Researcher: The target is a surface-adhesin protein E-like domain-containing protein from an unclassified Dysgonomonas, possibly just one domain of it: MHKILFSFVFIFTTFLTYAQNTIDDKWKLFAVTEDGVEVYLDTTSIKRVNNEYRVLSKKVYATALAKENYKETFVAAFSKTEKKPEKVAKKMKRWDDLAYTIVEYSFDCLNKRFRTLTITDYSSKNKEIVKTKTPKNRGWTNIEGDDMGDLMRFFVCDYEQ

The starting design is a 72-residue minibinder: VTEEDVAELEELAERYARARGRDRAKVVLEFVARFRAITGRRPPSSYSSWAEMIDDILLRFRGLLVELLGEE

In silico complex, binder last:
């Protein structure tokens, strides 16, 4: 009797804690990268569109290293074409307050494929820095295997089944 | 970044999209080598998967190229 009642109270308490965390923070932590990017999924955004499952992901640049690595990639790519450092610095200035990126993914659950639909960078004041949309004719990428992309597909595709 | 750079990365991404088994890692190594040729750096350790890395880099480099050409 006490074991059954205690187990029910424990399960109920655990469920309330989980549900509260879900309600208070729709962004569920999915992964943390080696350089400290925190990758969240918005489980309330998961929806079926035709034969695709879509989800929003939030990438938080939680360390100075993560933010610097992001910016240095684009500085290096831009500098290959633009040789004047002051023009590179001016172009890249809009990312000085980069805080997070919202990514929309689409999953083909049956064929184990995915693609990115949009990438939007935001400042710490929630201002859009830049938005990039995938061309409509962009193909799918195979994610079958044991990488985290396939794990994300499994999570998204089974979420409301 | 030039149009040729982005086109080469896009071709590698299409090969990766079809790759199976050991060919997946082989294509990623070629993608990383081309990324290094463009930037002088390895891709950052900011990705949870190779598929995510390839898509993100392509979209961002295509976006940079459009901004460079859009100033014409």
């Amino acid at each position: 009797m006490h074991k059954i009642l205690f187990s029910f109270v424990f399960i109920f308490t655990t469920f309330l804690t989980y549900a509260q965390n879900t309600i208070d923070d729709k962004w569920k932590l999915f992964a943390v990268t080696e350089d400290g990017v925190e990758v969240y999924l918005d489980t309330t955004s998961i929806k079926r569109v035709n034969n695709e499952y879509r989800v929003l992901s939030k990438k938080v640049y939680a360390t100075a290293l993560a933010k610097e690595n992001y910016k240095e990639t684009f500085v290096a790519a831009f500098s290959k074409t633009e040789k004047k450092p002051e023009k590179v610095a001016k172009k890249m200035k809009r990312w000085d307050d980069l805080a997070y990126t919202i990514v929309e993914y689409s999953f083909d659950c049956l064929n184990k494929r995915f693609r990115t639909l949009t990438i939007t960078d935001y400042s710490s004041k929630n201002k859009e820095i830049v938005k990039t949309k995938t061309p409509k004719n962009r193909g799918w990428t195979n994610i079958e295997g044991d990488d985290m992309g396939d794990l994300m597909r499994f999570f998204v595709c089974d979420y409301e089944q | 970044v030039t149009e040729e750079d982005v086109a080469e990365l896009e071709e590698l991404a299409e090969r990766y999209a079809r790759a199976r088994g050991r060919d997946r890692a082989k294509v990623v190594l070629e993608f990383v080598a081309r990324f290094r040729a463009i930037t002088g750096r390895r891709p950052p350790s900011s990705y949870s998967s190779w598929a995510e890395m390839i898509d993100d880099i392509l979209l961002r480099f295509r976006g940079l190229l459009v901004e460079l050409l859009g100033e014409e």

What is the site like?

Modeller: Every structure and outcome here is computed, and none is measured. The target offers a helical patch around Tyr70, Phe74 and Phe78, strands bearing Phe114, Thr116 and Ile119, and acidic loops near Asp35 and Asp146. The binder lays its third helix across the strands and helical patch, with further contacts from its other helices and loops.

Researcher: What happens with Arg20Gln/Ala37Gly/Arg41Trp/Ala51His in the binder?

Modeller: Loop residue Arg41 forms a salt bridge with target Glu72, and Ala51, in the third helix, rests on target Phe114. Arg20 and Ala37 only graze the surface. The variant scores far below the start, with no reliable placement. Losing the bridge or adding bulk could be responsible.

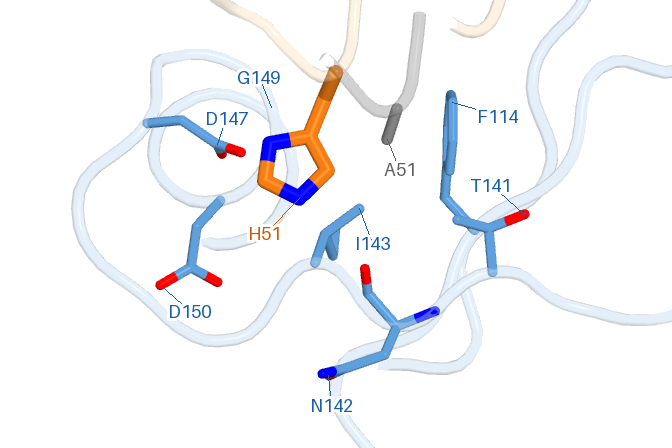
Ala51His overlaid on the starting pose, with the old side chain gray, the new one orange, and target residues including Phe114 and Thr141 blue. The close-ups each come from a single predicted structure, whose polar contacts are dashed; only those that persist from model to model count as bonds in the text.

Researcher: And Val1His/Thr39Val/Asp56Met/Leu64Met?

Modeller: Val1 makes backbone hydrogen bonds to target Ala77 and Thr81, and second-helix Thr39 lies against target Ala76 and Ala77. In the third helix, Asp56 skims target Ile119 and Leu64 meets target Phe74. The combination is predicted to be very harmful. No dependable complex emerges, perhaps because several contacts with the helical patch change at once.

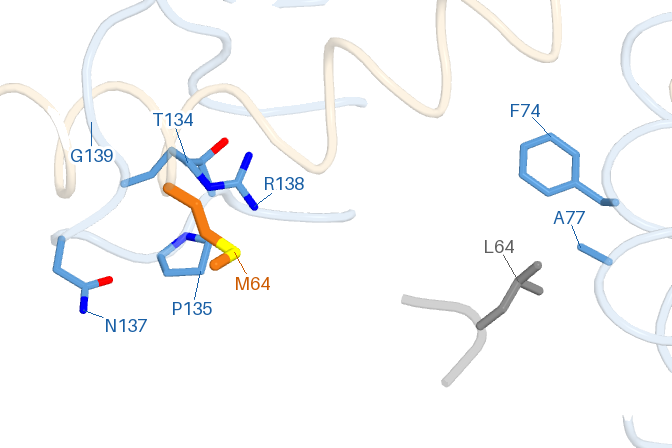
Leu64Met overlaid on the starting pose, with target Phe74 and Ala77.

Researcher: What about Ser46Asn alone?

Modeller: Ser46, in the loop before the third helix, hydrogen-bonds to target Asp35. This variant scores above the start and becomes the current lead. Asparagine gives up that bond and only brushes target Thr33, Val37, Val39 and Lys59. Elsewhere, binder Phe35 gains contact with target Phe74, while binder Asp5 loses its bridge to target Lys80. These mixed changes don't clearly explain the gain.

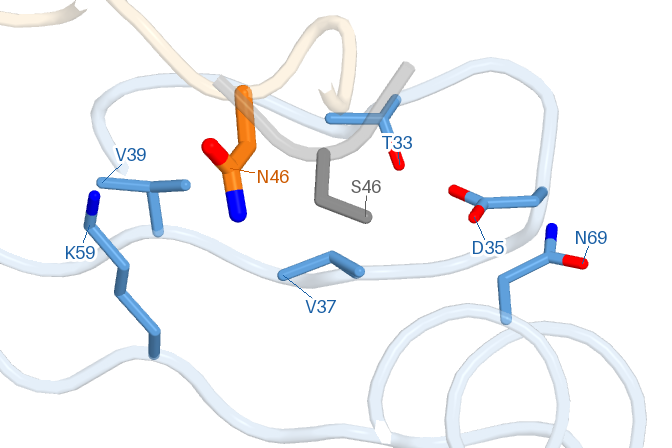
Ser46Asn with target Thr33, Asp35, Val37 and Lys59.

Researcher: How does Ser49Pro fare?

Modeller: Ser49, in the same loop, sits at the fringe of target Asp146 and Met148. By the model, the variant is much less likely to bind than the current lead. Its placement is uncertain, but proline may restrict the backbone unfavorably just before the helix.

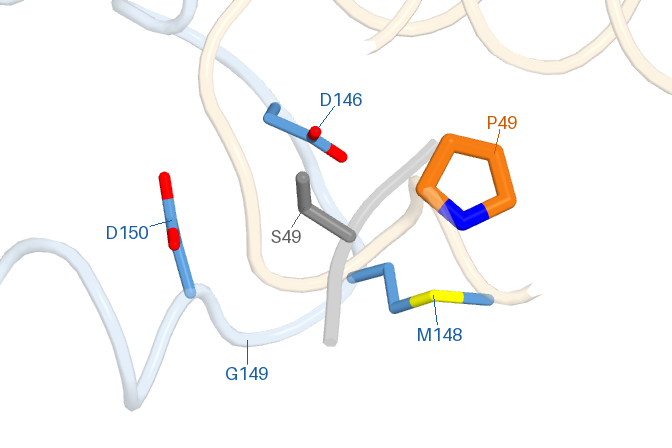
Ser49Pro overlaid on the lead's pose, with target Asp146 and Met148.

Researcher: What does Arg20Ser/Asn46Ser/Trp50Pro/Ala51Leu do?

Modeller: Loop residues Arg20 and Asn46 make only glancing contacts. At the start of the third helix, Trp50 lies against target Asp146 and Met148, and Ala51 against target Phe114 and Thr141. The set is predicted to be helpful and becomes the current lead.

The binder shifts. Leu51 keeps alanine's partners and adds packing and a backbone hydrogen bond with target Asp146. The restored Ser46 regains target Asp35, while Ser20 and Pro50 hardly engage. Leucine may fill the space better, and proline often suits a helix's first turn, but no single replacement can take the credit.

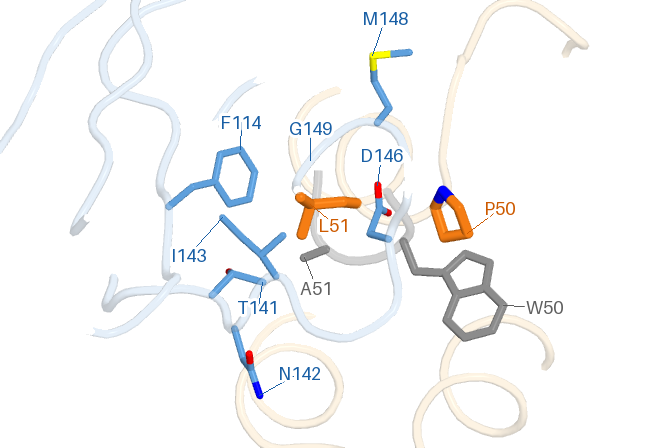
Ala51Leu/Trp50Pro with target Phe114, Thr141, Asp146 and Met148.

Researcher: And Glu14Gln/Pro44Asp/Ser45Phe/Asp55Met?

Modeller: First-helix Glu14 has no lasting contact. In the loop, Pro44 touches target Asn69, and Ser45 hydrogen-bonds with target Thr33, Glu34 and Asp35, largely through backbone. Third-helix Asp55 bonds to target Thr116 and pairs with target Arg138. The variant scores far below the current lead and lacks a convincing pose. Hydrophobic side chains plausibly disrupt both polar networks.

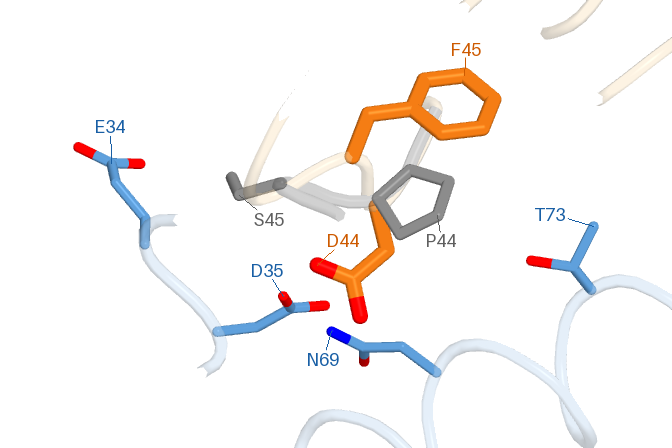
Ser45Phe/Pro44Asp overlaid on the lead's pose, with target Glu34, Asp35 and Asn69.

Researcher: What comes of Phe61Gly?

Modeller: Phe61, in the third helix, covers target Thr73 and Ala77. The replacement is predicted to be very harmful, leaving the interface unresolved. Glycine removes the ring and tends to loosen helices, and either effect could matter.

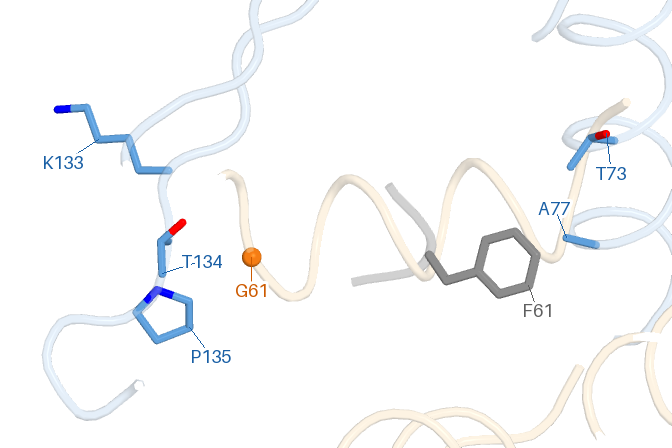
Phe61Gly overlaid on the lead's pose, with target Thr73 and Ala77.

Researcher: How about Ser46Thr/Ser48Asn/Glu52Arg/Asp55Ala?

Modeller: The loop serines meet target Asp35 and Met148, respectively. Third-helix Glu52 pairs with target Lys59, and Asp55 holds target Thr116 and Arg138. The model finds this variant much less likely to bind and cannot place it reliably. Both acids are gone, and arginine could repel the lysine, though the effects aren't separable here.

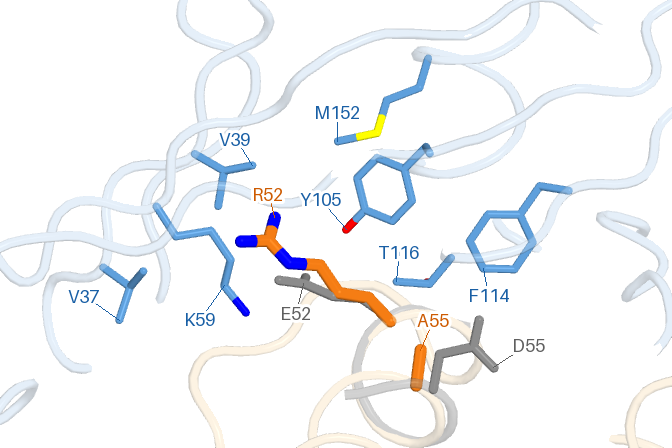
Asp55Ala/Glu52Arg overlaid on the lead's pose, with target Lys59 and Thr116.

Researcher: And Arg60Lys?

Modeller: From the third helix, Arg60 lies against target Tyr70 and Phe74, hydrogen-bonds to that tyrosine and forms a salt bridge with target Asp121. Lysine scores far below it, with no trustworthy contacts to inspect. Positive charge alone seems insufficient: arginine's flat, longer-reaching guanidinium group can probably serve the rings and the acid together.

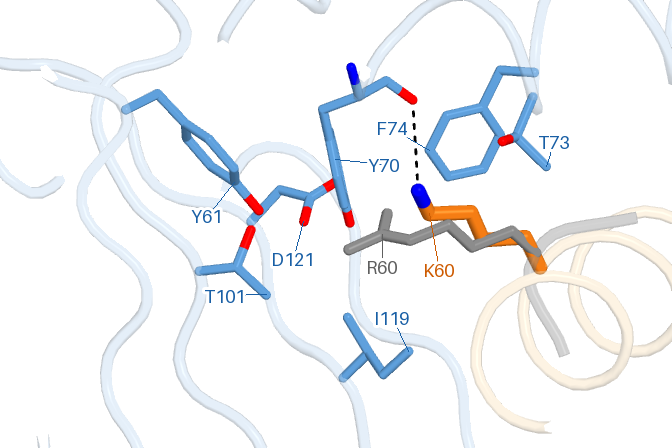
Arg60Lys with target Tyr70, Phe74 and Asp121.

Researcher: What happens with Lys26Glu/Tyr47Leu/Val66Glu/Glu67Gln?

Modeller: Lys26 and Val66 have no stable target partners, and loop residue Tyr47 grazes target Thr33 and Lys59. Glu67, late in the third helix, bridges target Lys91 and Arg94. The set is predicted to be very harmful, and no clear pose results. Neutralizing Glu67 is one possible cause, but the other replacements could disturb the binder's fold.

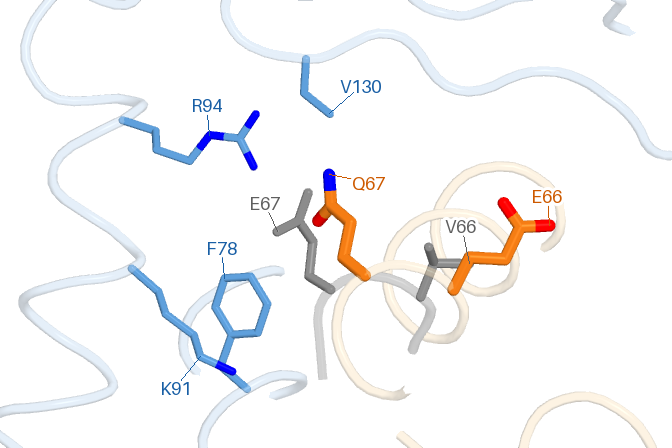
Glu67Gln/Val66Glu with target Phe78, Lys91 and Arg94.

Researcher: What about Leu51Ile/Leu59Glu/Glu67Arg/Glu72Ser?

Modeller: Leu51 sits against target Phe114, Thr141 and Asp146, and mid-helix Leu59 against target Thr116, Ile119 and Thr134. Glu67 has its salt bridges, while the binder's terminal Glu72 has no regular partner. This scores far below the current lead, without a settled placement. Putting charge against target Ile119 and reversing it beside target Lys91 and Arg94 could both be costly.

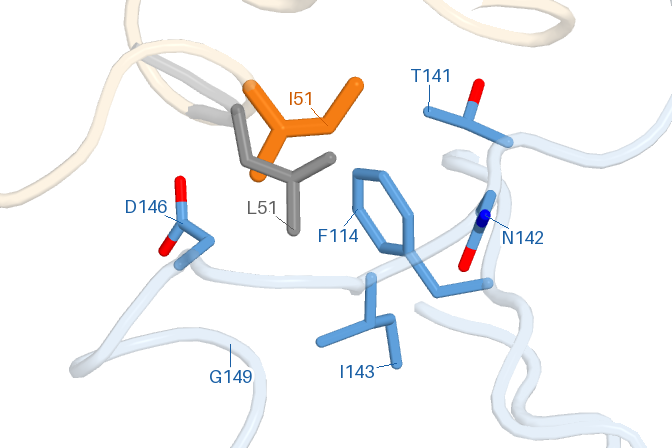
Leu51Ile overlaid on the lead's pose, with target Phe114, Thr141 and Asp146.

Researcher: And Ser48Met/Leu58Trp/Leu59Met/Glu71Pro?

Modeller: Ser48 touches target Met148, and Leu59 covers the patch around target Ile119. Leu58 and Glu71, also in the third helix, just reach target Arg138 and Lys91, respectively. By the model, binding is much less likely. With the pose uncertain, crowding or a proline-distorted helix end are only guesses.

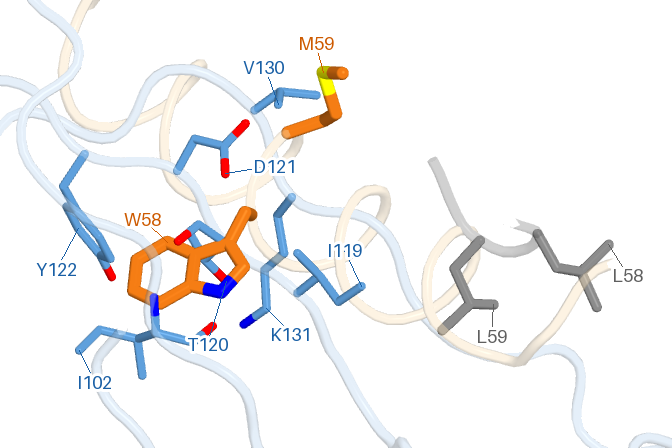
Leu59Met/Leu58Trp overlaid on the lead's pose, with target Ile119, Asp121 and Val130.

Researcher: What does Glu52Ser do by itself?

Modeller: Glu52 makes the salt bridge to target Lys59. Serine is predicted to be very harmful and yields no reliable complex. It is short and uncharged, so the result suggests that this charge pair matters.

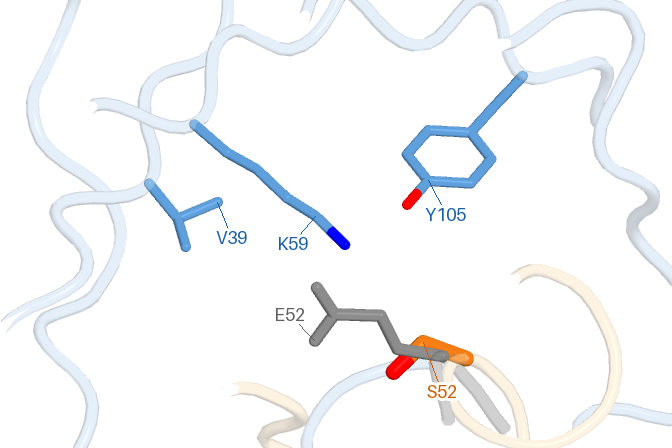
Glu52Ser with target Val39, Lys59 and Tyr105.

Researcher: And Leu51Glu?

Modeller: Leu51 nestles against target Phe114, Thr141 and Asp146. Glutamate scores far below it and leaves the binder's position in doubt. A carboxylate is probably ill suited to lying between an aromatic ring and another acid.

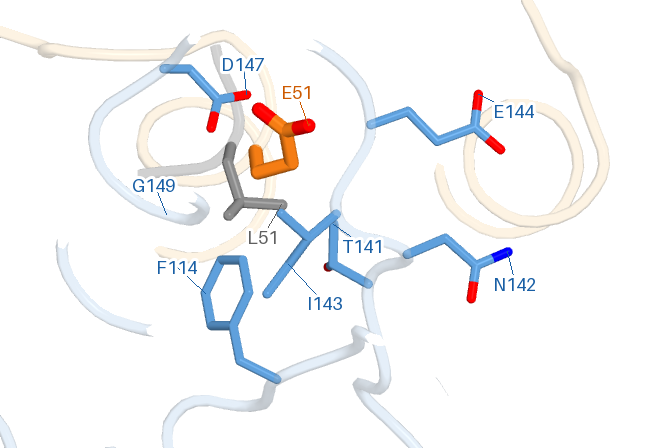
Leu51Glu with target Phe114, Thr141 and Asp147.

Researcher: How does Leu68Ile fare?

Modeller: Leu68, near the end of the third helix, leans on target Phe78. The model rates this variant more likely to bind, making it the current lead. Isoleucine keeps that contact, while binder Leu64 trades target Phe74 for Ala77 and Phe78, and binder Thr39 loses target Ala77. The different branching may let neighboring hydrophobic groups fit together better.

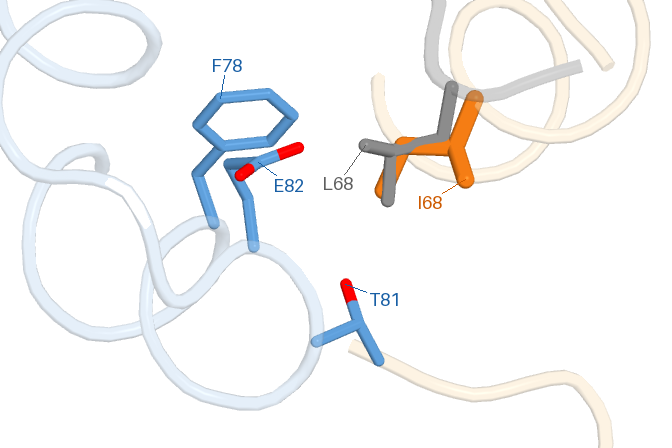
Leu68Ile with target Phe78, Thr81 and Glu82.

Researcher: What about Leu51Val?

Modeller: Leu51 still contacts target Phe114, Thr141 and Asp146. The variant scores below the current lead. Valine retains only target Phe114, and nearby binder residues Ser48 and Ser49 lose their contacts with target Met148 and Asp146. Valine's milder setback compared with glutamate suggests that nonpolar character matters here, and that leucine's reach adds to it.

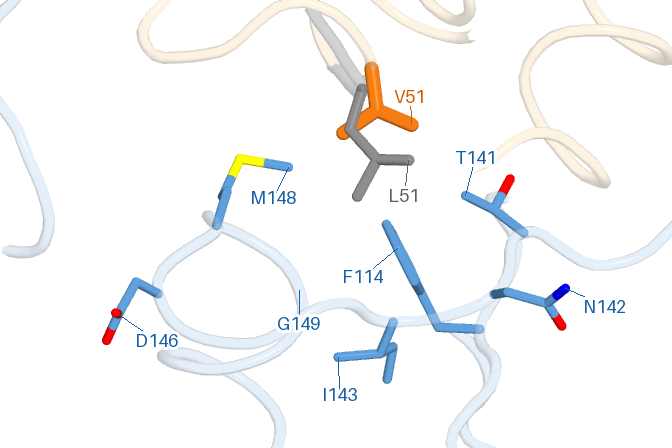
Leu51Val with target Phe114, Thr141 and Asp146.

Researcher: And Ala13Tyr/Tyr16Arg/Leu59Tyr/Glu67Gln?

Modeller: In the first helix, Ala13 skims target Arg138 and Tyr16 rests on target Thr141. Leu59 covers target Ile119, and Glu67 pairs with target Lys91 and Arg94. Together the replacements are predicted to be very harmful, with no credible pose. Bulky tyrosines or lost salt bridges might explain it.

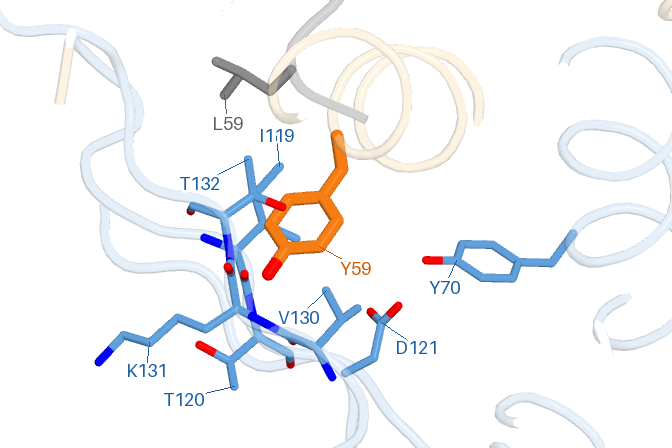
Leu59Tyr overlaid on the lead's pose, with target Ile119, Asp121 and Thr132.

Researcher: What comes of Asp5Gly/Ile38Lys/Asp55Ser/Arg60Asn?

Modeller: First-helix Asp5 pairs with target Lys80, which second-helix Ile38 lightly touches. Asp55 holds target Thr116 and Arg138, and Arg60 engages target Tyr70, Phe74 and Asp121. The variant scores far below the current lead and cannot be placed with confidence. Removing these charge pairs is a likely cause, consistent with the sensitivity seen in Arg60Lys.

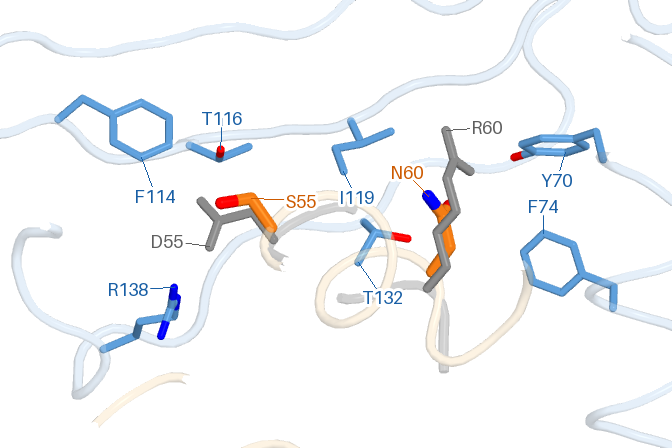
Arg60Asn/Asp55Ser overlaid on the lead's pose, with target Tyr70, Phe74, Thr116 and Arg138.

Researcher: Which design is best overall?

Modeller: The one carrying Arg20Ser/Trp50Pro/Ala51Leu/Leu68Ile, with position 46 back to serine. It scores far above the start and has a confidently predicted interface: VTEEDVAELEELAERYARASGRDRAKVVLEFVARFRAITGRRPPSSYSSPLEMIDDILLRFRGLLVEILGEE

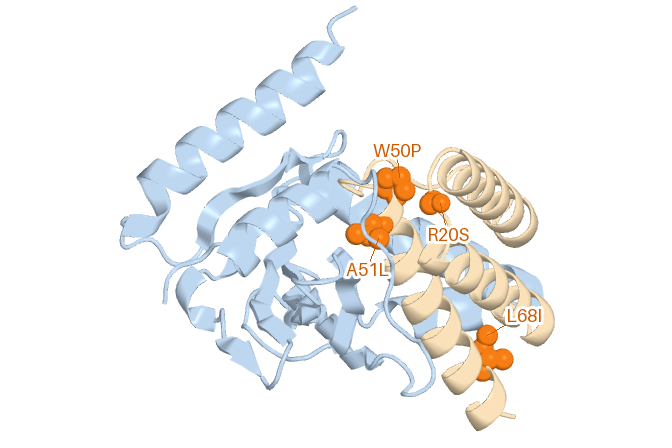
The final complex, with the target pale blue, the binder pale orange and side chains that differ from the start as orange spheres.

Researcher: So what does this target want from a binder?

Modeller: The predictions favor a third helix combining fitted hydrophobic groups with matched charges. Single replacements give the firmest evidence: leucine at 51 against target Phe114 and Thr141, glutamate at 52 for target Lys59, arginine at 60 for target Tyr70, Phe74 and Asp121, phenylalanine at 61 over target Thr73 and Ala77, and isoleucine at 68 on target Phe78.

They also favor keeping the binder's small, polar Ser45, aliphatic Leu59, and acidic Asp55 and Glu67, although these change only in groups. They argue against proline at 49, glycine at 61, an acidic or shorter side chain at 51, and losing the acid at 52. At 60, even lysine is a poor predicted substitute for arginine.